The target is a long-chain fatty acid-CoA ligase from the Terrabacteria group.

Target sequence: MTPRSPNWIREVCVVGDRRPYLVALIGVERDTVADWATRKRIAFTTYRDLTAKPEVVELVADEVRRVNRDLSLPEQVKKFRLLPKELDHETGELTATQKVKRRSLAAAFRELIDDMYAARA

Starting minibinder: SYRELIAQIRIALASGNPDQFLEVYEELLKEVKSGDDPEFKKWFKKHEPRLKKRAEKFERERNQ

The two are predicted to dock like this:
């Protein structure tokens, strides 16, 4: 019987068409990550606060690095940002086709995406 | 681009979320059928058996 890794990731949106590299917006599984943080005695207050914790960011970074090992260089996700809020059914981001969903998320979090391509990056 | 879809489905697979994987898998199938990119079609032919098997497993998990 093979135990499964906890599902840390609820949502992923990979973008990078016509950009120098691929990046991702990643939404975490709130309850799974919050329970893990509590067991590690990592204090947090809000969902936004939880996703800003360096320990939570590193948890997801380990998963992305693991996936990248099986990808060719042009396919690798070079940077990611955790979504600072849970996605809501009211936005249409969860009720549309995957293509429309990806476009809606990219528009809603454009600043976050653009930051991943800033000169310091 | 198909590189975005390749990366996205690999992360969705690792996450184990049935709804996310199946949504991305459906888009991937549409892009393979509608496109003419020979490298993407070659990649798909190589990986399709495993992707399809995982999609069937996730369908069962979603439906209970």
């Amino acid at each position: 019987m093979t135990p499964r890794s906890p599902n840390w990731i609820r949502e992923v949106c990979v973008v990078g068409d016509r950009r120098p590299y691929l990046v991702a917006l990643i939404g975490v599984e709130r309850d799974t990550v919050a329970d893990w943080a509590t067991r590690k005695r990592i204090a947090f207050t809000t969902y936004r606060d939880l996703t800003a914790k360096p320990e939570v960011v590193e948890l997801v970074a380990d998963e992305v690095r693991r996936v990248n090992r099986d990808l060719s260089l042009p396919e690798q996700v070079k940077k990611f940002r955790l979504l600072p809020k849970e996605l809501d059914h009211e936005t249409g981001e969860l009720t549309a086709t995957q293509k429309v969903k990806r476009r809606s998320l990219a528009a809603a979090f454009r600043e976050l995406i653009d930051d991943m391509y800033a000169a310091r990056a | 681009s198909y590189r975005e879809l390749i990366a996205q489905i690999r992360i969705a697979l690792a996450s184990g979320n049935p709804d996310q994987f199946l949504e991305v898998y459906e888009e991937l199938l549409k892009e393979v059928k509608s496109g003419d990119d020979p490298e993407f079609k070659k990649w798909f032919k190589k990986h399709e058996p495993r992707l399809k098997k995982r999609a069937e497993k996730f369908e069962r998990e979603r439906n209970q």

The structures here are computed, and every effect on binding is a prediction rather than a measurement.

The first mutant is A14F, in the binder's first helix, where Ala14 only grazes target Glu63 and Val67. Predicted binding is essentially unchanged. The phenyl ring rests against Val67, so there appears to be room for bulk but little reward for it, and the starting design stays.

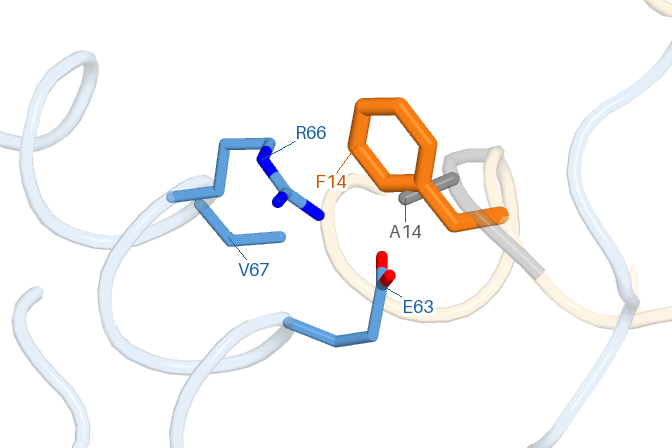
A14F beside target Glu63, Arg66 and Val67, with the old side chain gray, the new one orange and target residues blue. Only one of the repeated predictions is pictured each time, with dashes for its possible hydrogen bonds; the text goes by what most predictions agree on, which may be fewer bonds.

In I6M+E23P, the binder's Ile6 starts out against target Glu75, while Glu23, in the second helix, forms a salt bridge with target Lys101. The pair is predicted to diminish binding. Met6 hardly reaches Glu75, and Pro23 loses the bridge. Proline may also disturb the helix, though either change could be responsible.

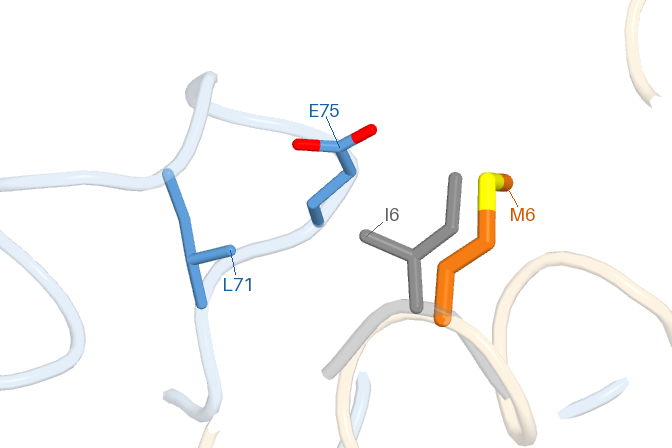
I6M with target Leu71 and Glu75.

E27Q removes the charge from a second-helix residue that leans on target Gln98. The predicted effect is neutral. Gln27 keeps that contact, suggesting that it depends more on shape than on charge.

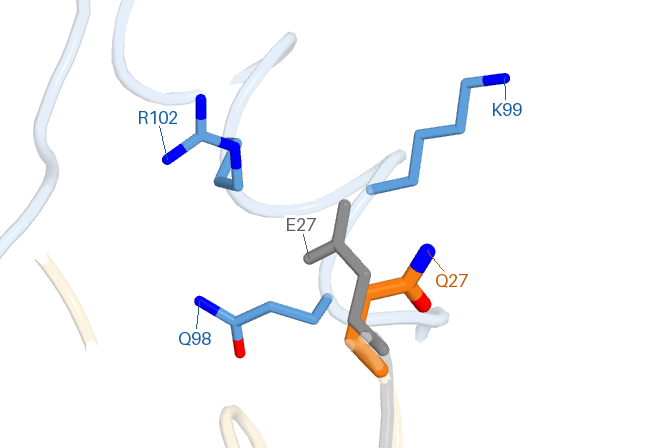
E27Q with target Gln98, Lys99 and Arg102.

A7V+A14Y enlarges two first-helix alanines: Ala7, which sits against target Val14, and Ala14, near target Glu63 and Val67. This mutant comes out far behind in the prediction. It has no reliable placement on the target, so its contacts cannot be read. Since position 14 tolerates phenylalanine, crowding by the branched Val7 is the likelier cause.

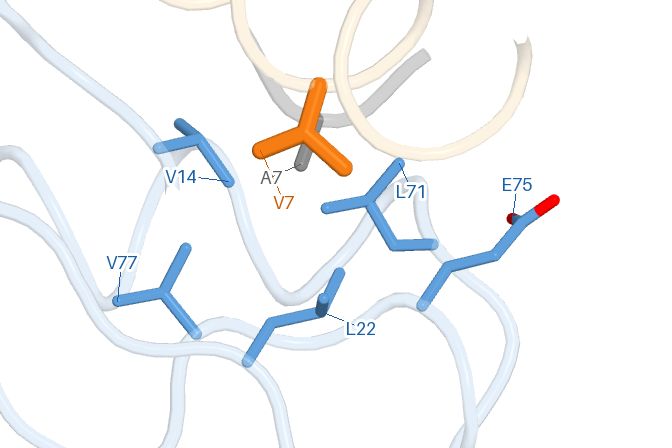
A7V among target Val14, Leu22, Leu71 and Val77.

E4I replaces a first-helix glutamate that lies on target Val14 and Val15, hydrogen-bonds to the backbone of Gly16 and Asp17, and pairs with Arg102, all close to Asp17's negative charge. The change is predicted to boost binding and is carried forward. Ile4 fits against target Val14, Val15, Asp17 and Arg102. Covering the valines with a hydrocarbon and removing the repulsion plausibly outweigh the lost polar bonds.

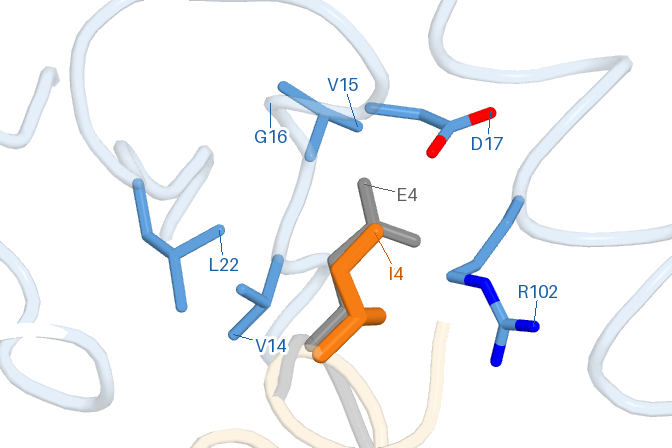
E4I with target Val14, Val15, Asp17 and Arg102.

On that background, A7M+E23Q alters the alanine facing target Val14 and the glutamate paired with target Lys101. Predicted binding is much weaker, and no trustworthy bound arrangement emerges. Both mutants that enlarge binder Ala7 fare badly, which points to a tight space, although neither tests that change alone.

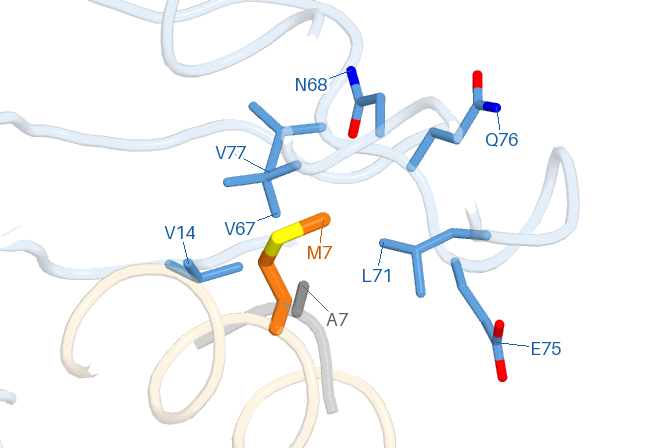
A7M among target Val14, Val67, Leu71 and Val77.

I4E+Q20K restores glutamate over target Val14 and Val15 and replaces the second helix's Gln20, which touches target Glu11 and hydrogen-bonds to the Val12 backbone. The prediction is about level with the best design so far, which is retained. Glu4 regains its bridge to target Arg102, and Lys20 forms one with Glu11. The lysine may be offsetting the loss of Ile4.

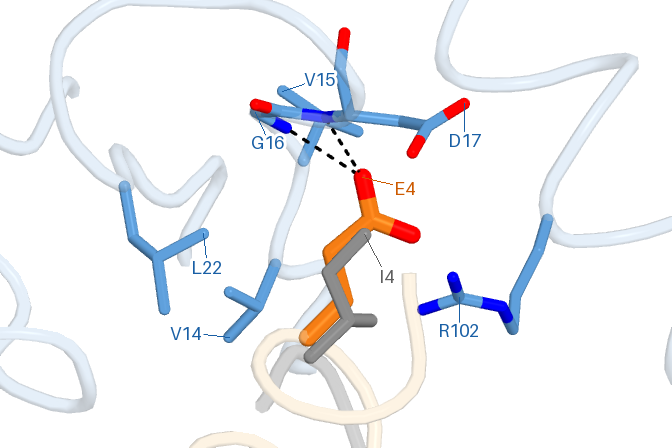
I4E with target Val14, Val15, Asp17 and Arg102.

S15A takes the hydroxyl off a binder loop residue resting on target Ile9. Predicted binding hardly moves, so serine stays. Ala15 touches Ile9 too, suggesting the hydroxyl is dispensable.

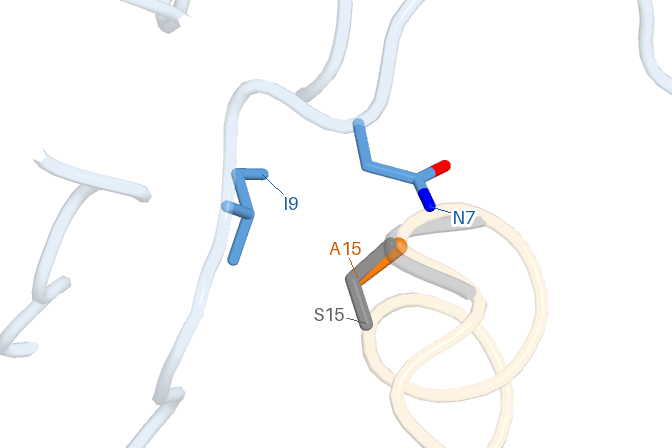
S15A beside target Asn7 and Ile9.

I6V+Q20K shortens the side chain against target Glu75 and swaps the glutamine on target Glu11 and Val12. The pair makes no clear difference to the prediction and is not kept. Val6 still reaches Glu75, and Lys20 bridges to Glu11 while holding the backbone bond to Val12. Losses elsewhere, including binder Ile11's contact with target Val77, may cancel any gain.

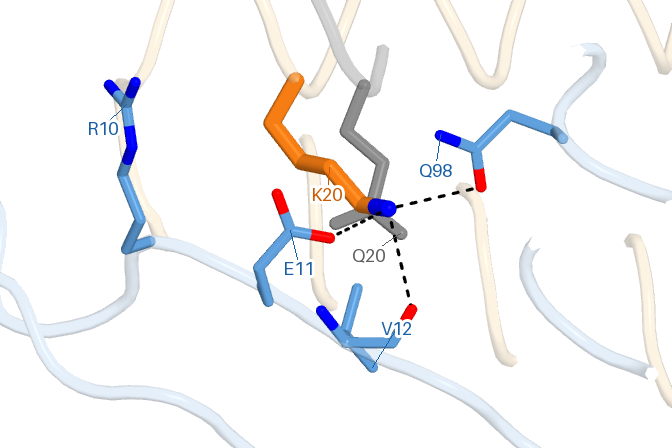
Q20K with target Arg10, Glu11, Val12 and Gln98.

I4A+I11V trims two first-helix isoleucines: Ile4 on the patch around target Val14, and Ile11 on target Val12, Val67 and Val77. The mutant is predicted to bind worse. Ala4 lies against Val14 alone, with a backbone hydrogen bond to target Asp17, and Val11 retains only Val12. Reduced hydrophobic burial is the likely cost, though its split between the sites is unknown.

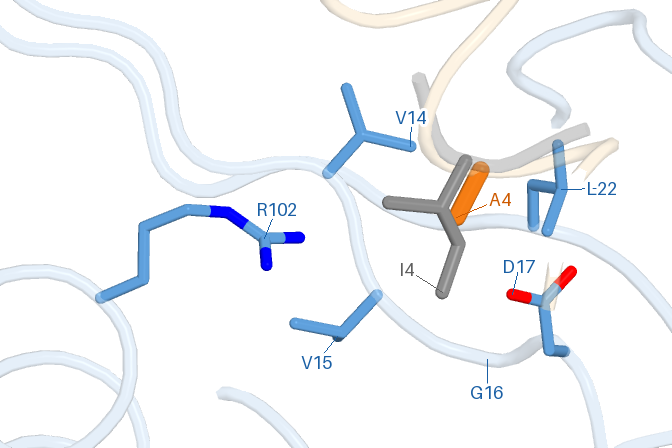
I4A with target Val14, Val15, Asp17 and Arg102.

S15T adds a methyl group to the loop serine beside target Ile9. Here the predicted effect is negative. Thr15 still meets Ile9, but binder Gln8, Ile11 and Ala14 lose their packing against target Val12, Val77 and Glu63, respectively. A branched side chain may nudge the helix in a way that serine and alanine do not.

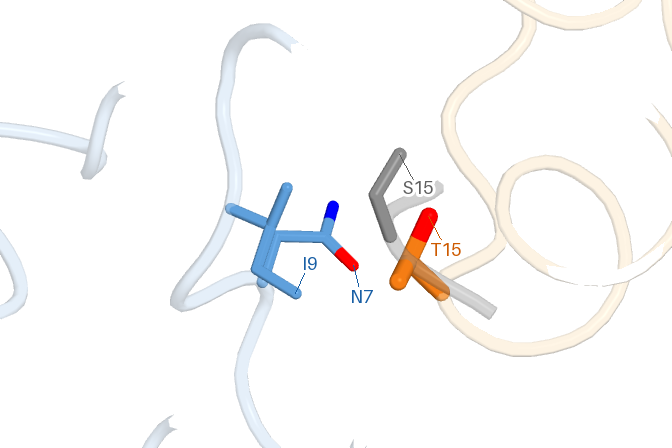
S15T beside target Asn7 and Ile9.

I6R+R10S moves an arginine along the first helix. Beforehand, binder Ile6 touches target Glu75, and binder Arg10 pairs with target Asp70 while lying along Leu71. The mutant comes out behind in the prediction. Arg6 gains a salt bridge to Glu75, but Ser10 only brushes target Val67 and Leu71. The new bridge apparently cannot replace what the long, positive side chain supplies at position 10.

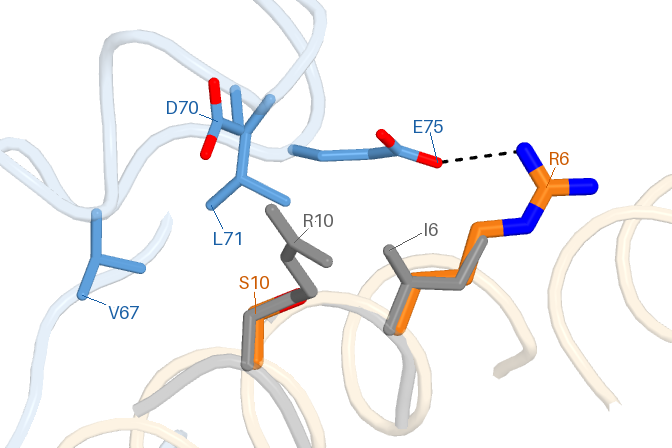
I6R+R10S with target Val67, Asp70, Leu71 and Glu75.

Q8E+S15A combines the loop change beside target Ile9 with one at the first helix's Gln8, which hydrogen-bonds to the backbone of target Val12 and Val14. Predicted binding is stronger, and both changes are kept. Glu8 holds the Val14 bond and adds a hydrogen bond to target Gln98 and a salt bridge to Arg102, while Ala15's backbone bonds to target Asn7. Because S15A alone is neutral, Glu8 probably drives the gain, giving Arg102 an acidic partner in place of the former Glu4.

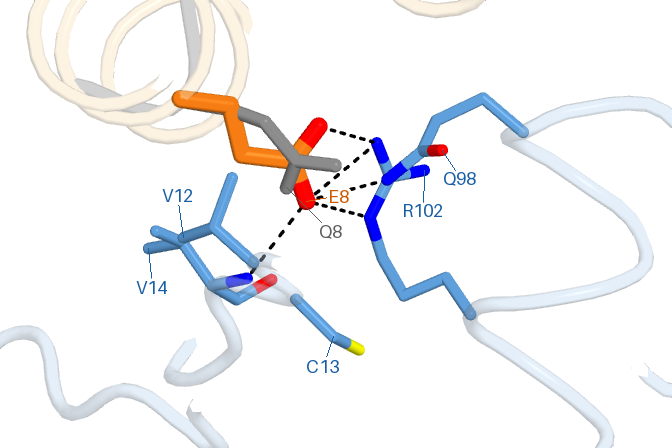
Q8E with target Val12, Val14, Gln98 and Arg102.

E8V+N17Y replaces that glutamate, tied to target Val14, Gln98 and Arg102, along with the binder's loop Asn17, which hydrogen-bonds to target Glu29. This is predicted to diminish binding sharply. The binder docks differently, with Val8 skimming target Leu71 and Tyr17 against target Pro6 and Asn7. Losing Glu8's polar anchoring could explain the shift, but the bulky tyrosine may contribute.

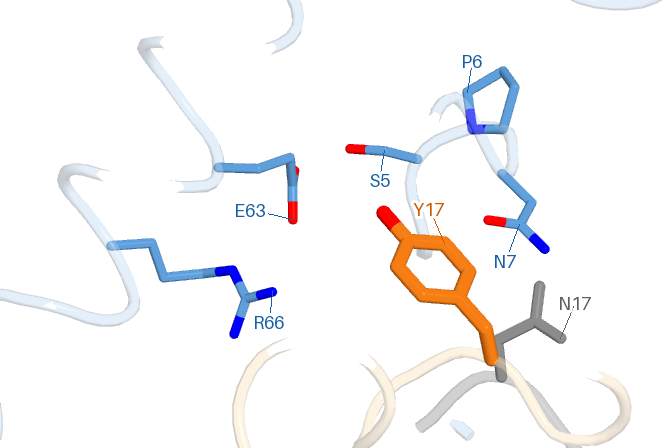
N17Y near target Ser5, Pro6 and Asn7, with the old binder laid onto the new pose.

I4M revisits the isoleucine against target Val14, Val15, Asp17 and Arg102. The mutant is predicted to bind about as well, and Ile4 stays. Methionine covers the same residues, so this patch seems to accept sizeable hydrophobic side chains of different shapes.

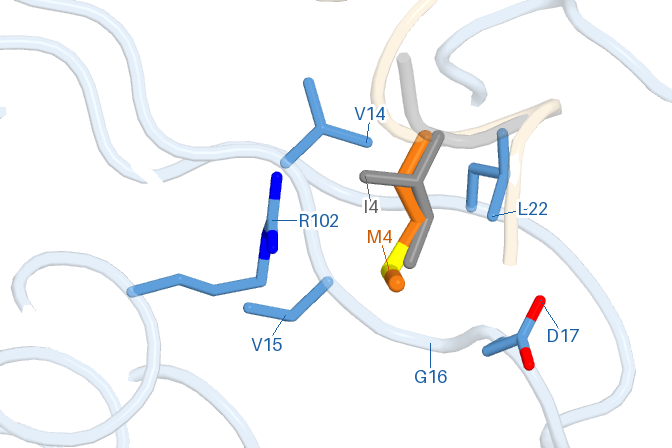
I4M with target Val14, Val15, Asp17 and Arg102.

In A14S+Q20K, the outgoing Ala14 scarcely meets target Glu63 and Val67, while Gln20 contacts target Glu11, Val12 and Gln98. The pair comes out ahead in the prediction and becomes the best design so far. Ser14 hydrogen-bonds to Glu63 and, backbone to backbone, to target Ser5, and the neighboring binder backbone gains bonds to target Arg4 and Trp8. Lys20 bridges to Glu11, despite sitting near target Lys101. The other Q20K mutants are neutral, which hints at a role for Ser14, but neither change is tested alone.

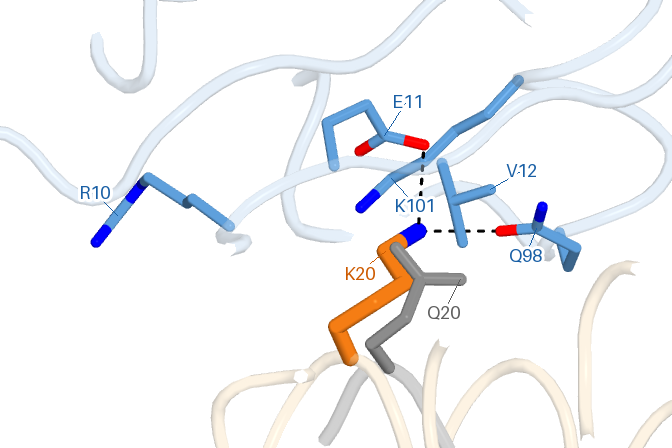
Q20K with target Glu11, Val12, Gln98 and Lys101.

E23D+V24A shortens two second-helix residues that rest on target Gln98, with Glu23 also bridging to target Lys101. Predicted binding is weaker. Asp23 loses the bridge and hardly reaches Gln98, Ala24 has no consistent contact, and backbone bonds to target Arg4 and Ser5 disappear. The negative charge is preserved, so the problem is probably reach, at one or both positions.

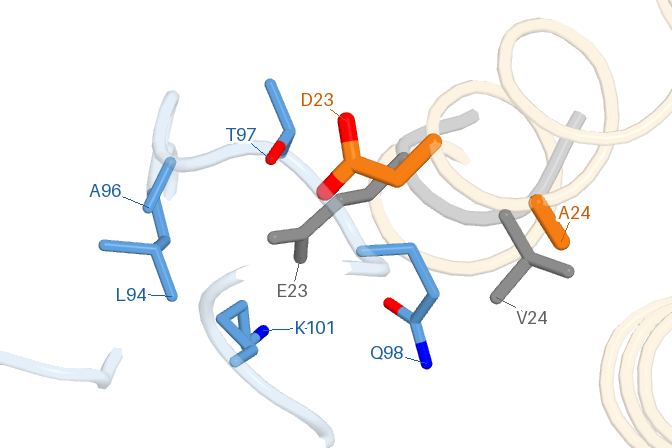
E23D+V24A with target Thr97, Gln98 and Lys101.

R10K exchanges the binder arginine that pairs with target Asp70 and lies along Leu71. The prediction shows no real difference, and arginine stays. Lys10 makes the same contacts, consistent with either long, positive side chain serving here.

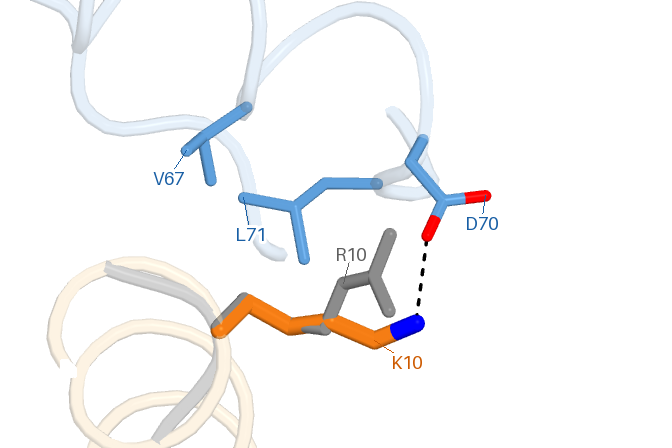
R10K with target Val67, Asp70 and Leu71.

The best design overall carries E4I+Q8E+A14S+S15A+Q20K. Its modeled interface is confident, and it is predicted to bind far better than the starting design.

Final sequence: SYRILIAEIRIALSAGNPDKFLEVYEELLKEVKSGDDPEFKKWFKKHEPRLKKRAEKFERERNQ

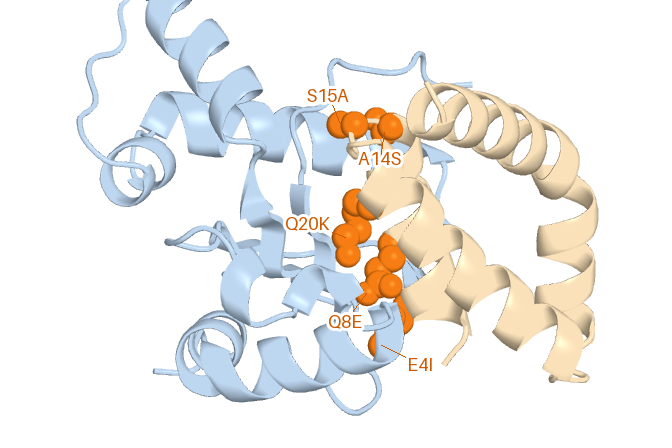
The final complex, with the target pale blue, the binder pale orange and side chains that differ from the start as orange spheres.

The predictions favor a first helix that covers the target's valines and matches the charges around them. That means isoleucine or methionine at binder position 4 over target Val14 and Val15, a small Ala7, and Ile11 against target Val12 and Val67. Alongside these, binder Glu8 engages target Arg102, Gln98 and the Val14 backbone, and arginine or lysine at position 10 pairs with target Asp70.

Where that helix ends, they favor binder Ser14 and Ala15, small residues whose backbone bonds to the target's N-terminal loop. On the second helix, the favored design has Lys20 facing target Glu11, Glu23 reaching target Lys101 and Val24 against target Gln98.

The predictions argue against threonine at binder position 15. With less certainty, since the evidence comes from paired changes, they also argue against enlarging Ala7, putting valine at 8 or tyrosine at 17, shortening the side chains at 4, 10, 11, 23 or 24, and placing proline in the second helix.